# Reshaping a nanobody against a kinesin light chain

The target is kinesin light chain from Rotaria socialis, possibly a single domain of it: MGEYSKALEFQEKSLQIRQRILLTTHPDLAESYSSIGVIYNEMGEYSKALEFQEKSLEIRKKALPPTHPDLAESYNNIAVIYHNMKEYSKELTNYQRAVEIGKRSLPSNHPNIQQWENALESAKKNFK

The starting nanobody, numbered sequentially along its chain rather than by an antibody scheme, is: QVQLVESGGGSVQPGGSLRLSCVVSGYTDSIYFHGWFRQVPGKGLEWVSGINIRSGSAYYADSVKGRFTISQDNAKNTVYLQMNSLKPEDTAMYYCAAIFPRPGGGYKRVYWGKGTQVTVSS

Every structure and every effect on binding described here comes from computation, not from an experiment.

## Mutant 1: S55D and Y59S

Both swaps fall in the binder's CDR2, where S55 hydrogen-bonds to target D28 and Y59 lies against target L29 and S32. The modelled interface deteriorates, and the starting design remains the baseline.

The mutant has no reliable placement on the target. An aspartate could repel D28, and a serine gives up the surface of the tyrosine ring, but either swap might be responsible.

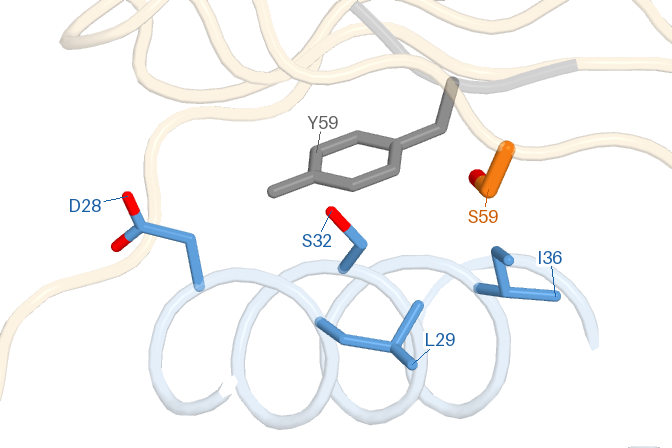
Y59S near target D28, L29, S32 and I36, with the old side chain in gray, the new one in orange and target residues in blue. The close-ups each come from a single predicted structure, whose polar contacts are dashed; the discussion ignores those that don't recur across predictions.

## Mutant 2: V110N

Binder V110, in CDR3, rests against target E42. With asparagine here, the modelled interface deteriorates, so the valine stays.

The prediction settles on no definite pose. Asparagine is about as large as valine but polar, and its amide may be costly to bury without a well-placed partner.

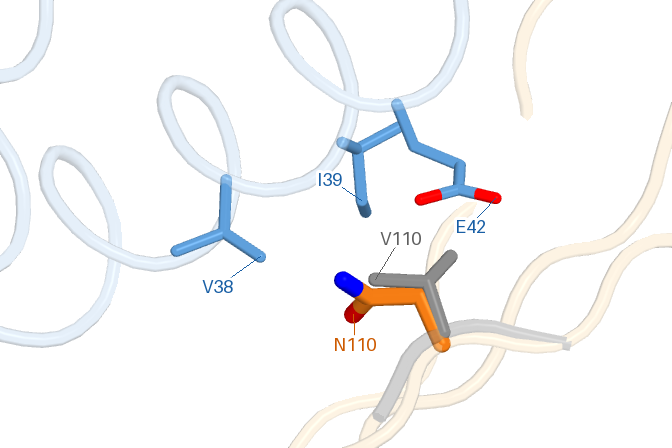
V110N beside target V38, I39 and E42, with the mutant laid onto the earlier design's pose.

## Mutant 3: S57V

In the binder's CDR2, S57 only grazes target D28. The swap makes the modelled interface deteriorate and is dropped.

No trustworthy pose emerges, and so faint a contact explains little. Possibly a small hydroxyl suits the neighborhood of a carboxylate better than a branched hydrocarbon does.

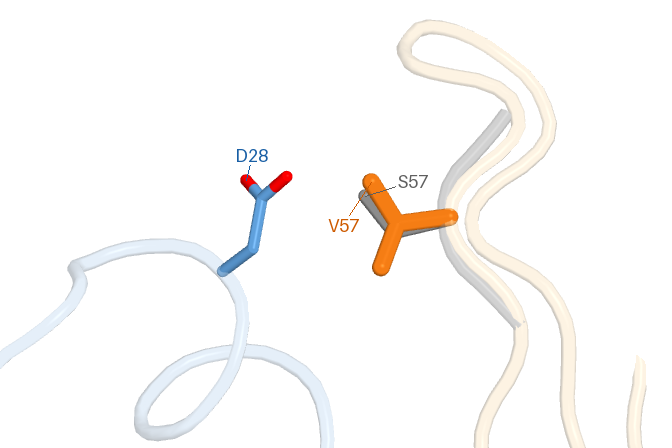
S57V next to target D28, with the mutant superimposed on the earlier design's pose.

## Mutant 4: S55L and Y107V

Binder S55 supplies a hydrogen bond to target D28, while Y107 in CDR3 has no persistent target contact in this baseline. Together the swaps cause the modelled interface to deteriorate, and neither is kept.

The binder's placement becomes uncertain. Leucine cannot make the serine's hydrogen bond, which is a plausible cost, though the loss of the tyrosine may matter too.

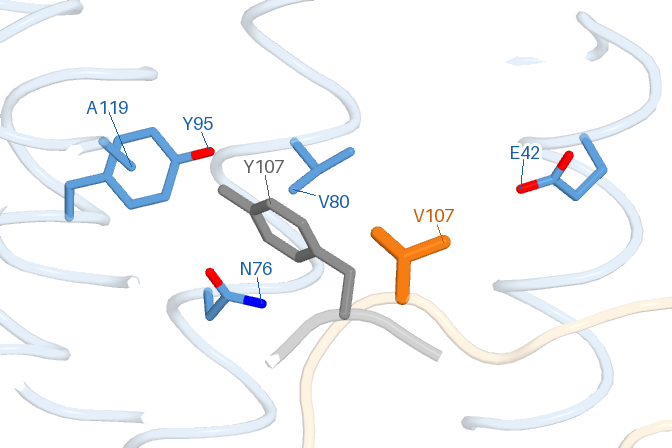
Y107V with target E42, N76, V80, Y95 and A119.

## Mutant 5: V110A

This swap trims the binder's valine, which lies against target E42, to a single methyl group. The modelled interface improves greatly, and the mutant becomes the baseline.

A110 touches target I39 as well as E42. Over in CDR2, binder N52 and Y59 gain hydrogen bonds to target D28, with N52 also packing against it. Binder L45 loses a backbone hydrogen bond to target E45, and binder W112 loses contact with target I39. Changes this widespread suggest that the smaller side chain lets the whole nanobody seat itself better on the helices.

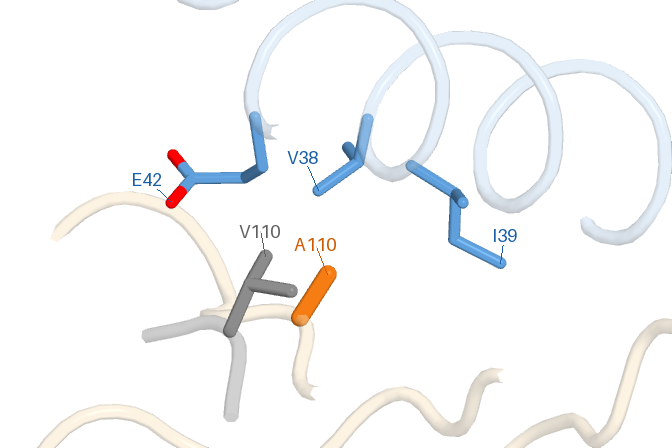
V110A beside target V38, I39 and E42.

## Mutant 6: A110M

The binder's new alanine, in contact with target I39 and E42, is exchanged for methionine. The modelled interface deteriorates sharply, so the baseline keeps A110.

No dependable pose is found. Methionine is nonpolar but long, and with alanine ahead of valine, asparagine and methionine alike, the likeliest reading is that this site has very little room.

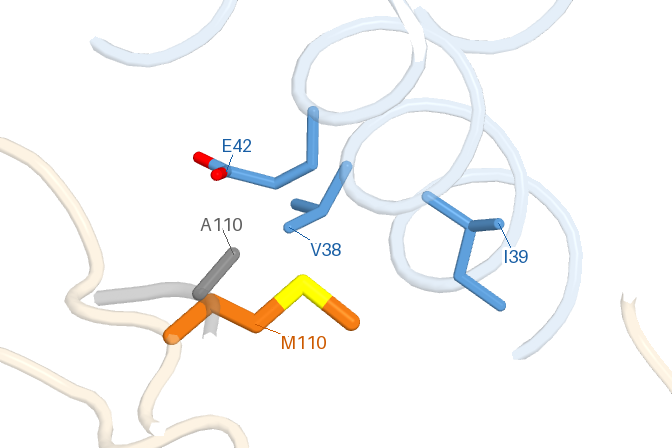
A110M against target V38, I39 and E42.

## Mutant 7: Y59K and R102H

Binder Y59 now hydrogen-bonds to target D28 and covers L29 and S32, whereas R102 in CDR3 has no lasting partner on the target. The modelled interface deteriorates with this pair, which is set aside.

K59 retains only the L29 contact and forms no salt bridge to D28. H102 just brushes target Q115, and binder G106 loses its backbone hydrogen bond to that residue. The tyrosine's ring and hydroxyl are probably missed, but a disturbed CDR3 could also contribute.

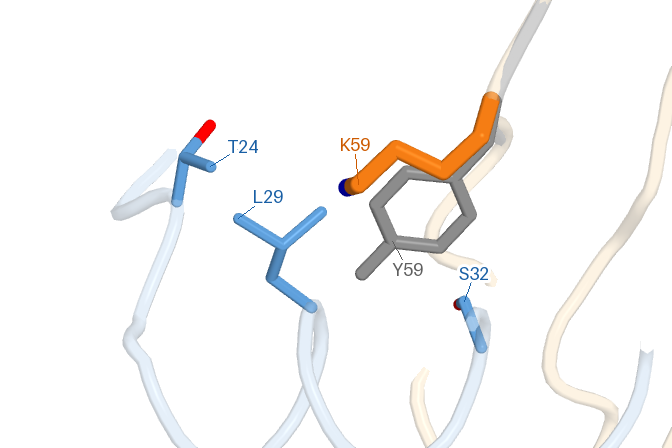
Y59K near target T24, L29 and S32, with the old binder laid onto the new pose.

## Mutant 8: F33V

F33, in the binder's CDR1, spreads across target S32, S35, I36 and I39. Valine in its place makes the modelled interface deteriorate badly, and the baseline stands.

The mutant cannot be placed with confidence. A phenyl ring can span successive turns of a helix, whereas valine is probably too short and leaves a gap in the middle of the interface.

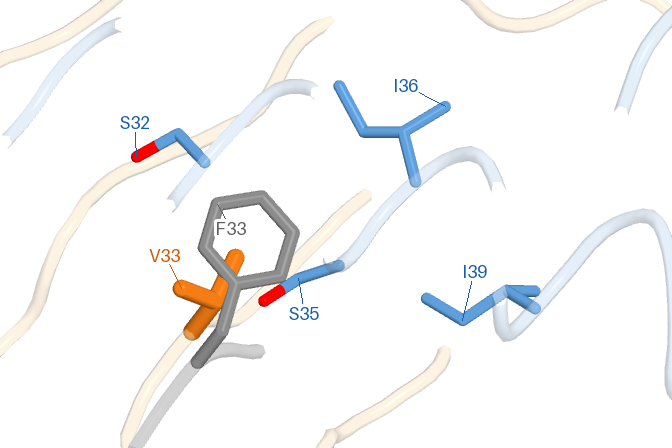
F33V facing target S32, S35, I36 and I39.

## Mutant 9: G104D

G104, in the binder's CDR3, makes only glancing contact with target P111 and Q115. The modelled interface is essentially unchanged, and the swap is not carried forward.

D104 skims the same residues. This part of the loop seems exposed enough to accept a charge without making use of it.

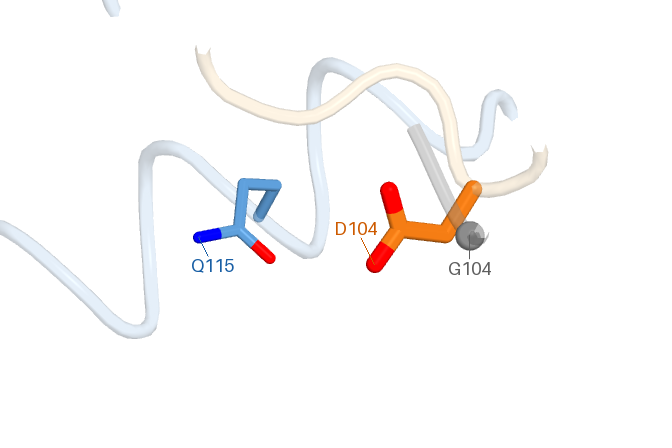
G104D near target Q115.

## Mutant 10: I99L

Binder I99, in CDR3, sits against target S35, V38 and I39. With leucine the modelled interface improves, giving a new baseline that carries V110A and I99L.

L99 has the same partners, so their identity does not explain the gain. Leucine branches one carbon farther from the backbone, which may fit the same hydrophobic volume more comfortably against V38 and I39.

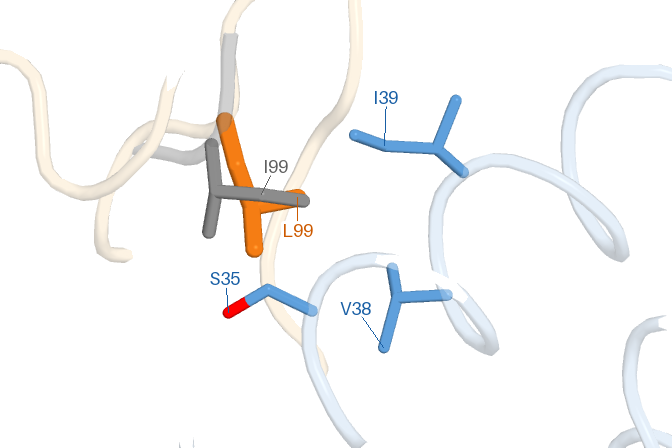
I99L against target S35, V38 and I39.

## Mutant 11: N52H and S57P

In the current baseline, N52 and S57 of the binder's CDR2 both hydrogen-bond to target D28. When they are swapped together the modelled interface deteriorates, and both are restored.

H52 lies against target E31 instead, and P57 hardly reaches D28. Binder Y59 also shifts its hydrogen bond from D28 to the backbone of target L29. Stripping so many donors from the carboxylate may be the cost, and proline could strain the loop, but the two swaps cannot be judged separately.

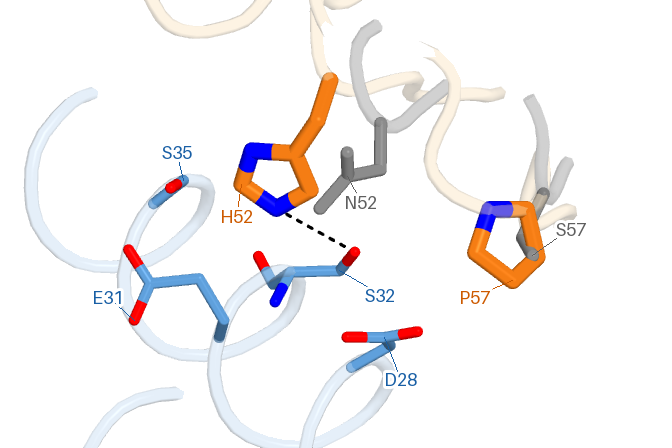
N52H and S57P with target D28, E31, S32 and S35.

## Mutant 12: Y107W

By this stage binder Y107 touches target V38, E42, N77 and V80 and hydrogen-bonds to N41. Tryptophan leaves the modelled interface about where it was, so the baseline keeps tyrosine.

W107 holds on to V80 alone. The contacts do not explain why that loss costs so little, though it suggests that the tyrosine's particular interactions are dispensable.

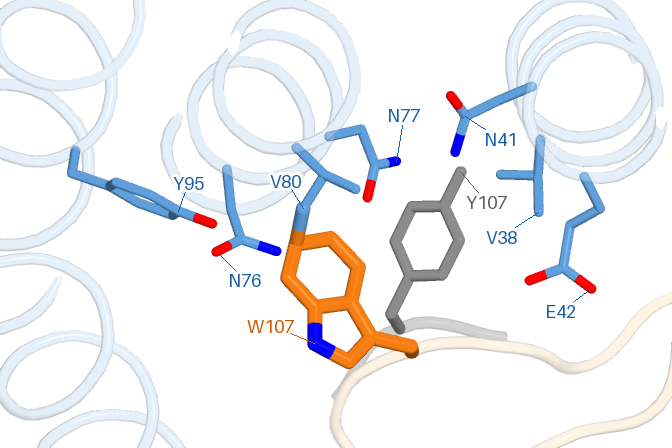
Y107W among target V38, N41, E42, N76, N77, V80 and Y95.

## Mutant 13: F33Y and N52L

Binder F33 covers target S32, S35, I36 and I39, and binder N52 hydrogen-bonds to target D28. The modelled interface improves, and both swaps join the baseline.

Y33 stays against S32, S35 and I39 but no longer meets I36. L52 trades the hydrogen bond for packing against D28 and target E31. Binder S57 now also packs against D28, while binder Y59 moves its hydrogen bond from D28 to the backbone of target L29.

Neither swap can be credited alone. Plausibly the ring at 33 preserves most of the helix contact while leucine covers the aliphatic parts of the two acids. Unlike mutant 11, this one keeps S57 as a partner for D28.

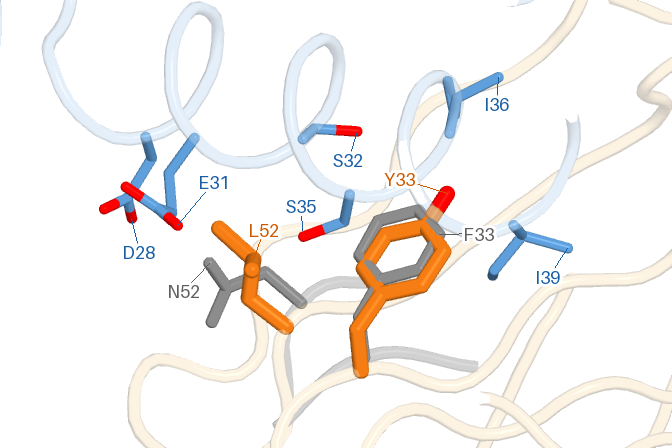
F33Y and N52L with target D28, E31, S32, S35, I36 and I39.

## Mutant 14: L99Y

Tyrosine replaces the binder leucine that rests on target S35, V38 and I39. A large deterioration of the modelled interface follows, and L99 stays.

The prediction yields no credible pose. Since isoleucine and leucine both fit, the site probably takes a medium aliphatic side chain but lacks space for a rigid ring and its hydroxyl.

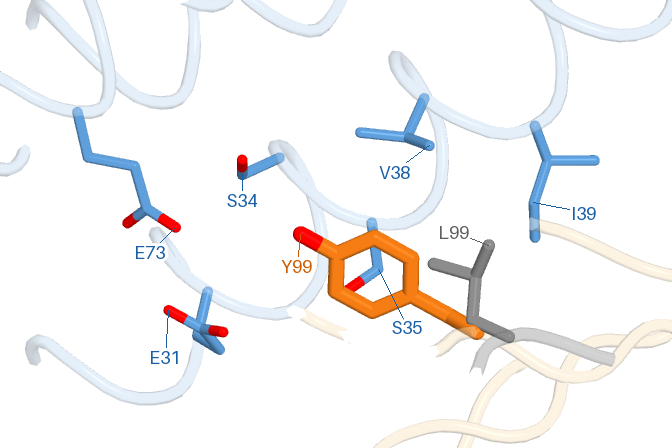
L99Y with target E31, S34, S35, V38, I39 and E73.

## Mutant 15: G105T

G105, in the binder's CDR3, lightly touches target Q115. There is no appreciable change in the modelled interface, and the baseline is retained.

T105 grazes target N112 and Q115. Binder A110 gains a backbone hydrogen bond to target E42, while binder Y107 loses its contacts with target V38 and N77 and its hydrogen bond to N41. The loop appears to rearrange with little net effect.

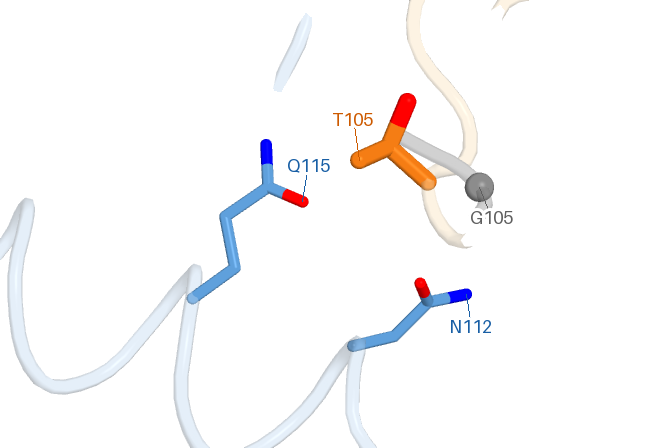
G105T near target N112 and Q115.

## Mutant 16: P101R and G105T

Both positions are in the binder's CDR3, where P101 has no consistent target contact and G105 just reaches target Q115. The modelled interface holds roughly level, and neither swap is adopted.

R101 forms a salt bridge with target E31, but binder Y32 loses both its hydrogen bond and its packing there. T105 brushes target N112, and again binder A110 gains the backbone bond to target E42 while binder Y107 leaves target V38. As G105T alone was neutral, the arginine seems merely to replace one partner of E31 with another.

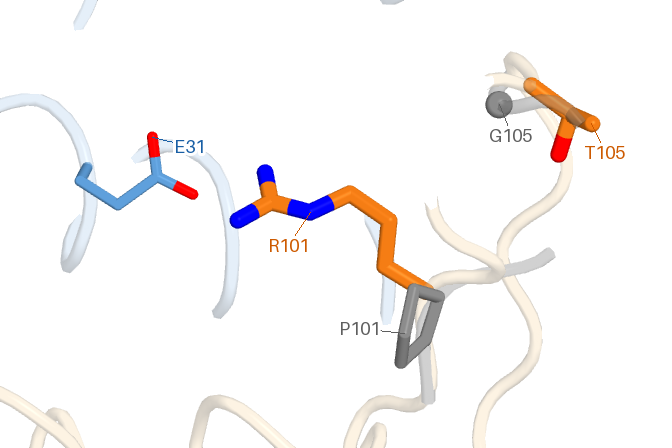
P101R and G105T, with target E31 drawn.

## The final design

The best design is mutant 13, which carries F33Y, N52L, I99L and V110A. Its modelled interface is greatly improved over the start and is predicted with confidence.

Its sequence is: QVQLVESGGGSVQPGGSLRLSCVVSGYTDSIYYHGWFRQVPGKGLEWVSGILIRSGSAYYADSVKGRFTISQDNAKNTVYLQMNSLKPEDTAMYYCAALFPRPGGGYKRAYWGKGTQVTVSS

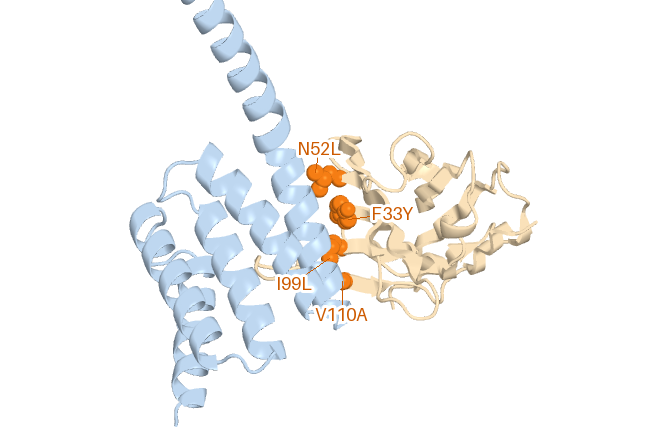
The whole final complex, with the target in pale blue, the binder in pale orange and the side chains that differ from the start as orange spheres.

## What this target wants

The predictions favor closely fitted nonpolar cover for the target helix running from S32 to M43. Binder position 110 does best with alanine, 99 with leucine, and 33 with an aromatic ring. Framework residues F37, L45, W47 and W112, none of them varied, extend this cover over target I36, I39, Y40, E42, M43 and F52, with A97 of CDR3 also meeting I39.

Around target D28, the models favor keeping the small hydroxyls of binder S55 and S57 and the ring of Y59, although only position 57 was changed alone. Leucine at 52 is favored in combination with Y33. Target E31 is already served by binder Y32 and by K108, which forms salt bridges to both E31 and target E73, and adding arginine at 101 brings no predicted gain. The swaps tried singly at binder positions 104, 105 and 107 make little difference.

The predictions argue against anything larger than alanine at 110, a bulky ring at 99, a short side chain at 33, and removing the serines beside target D28. On this surface, the right size and shape appear to count for more than an extra charge or hydrogen bond.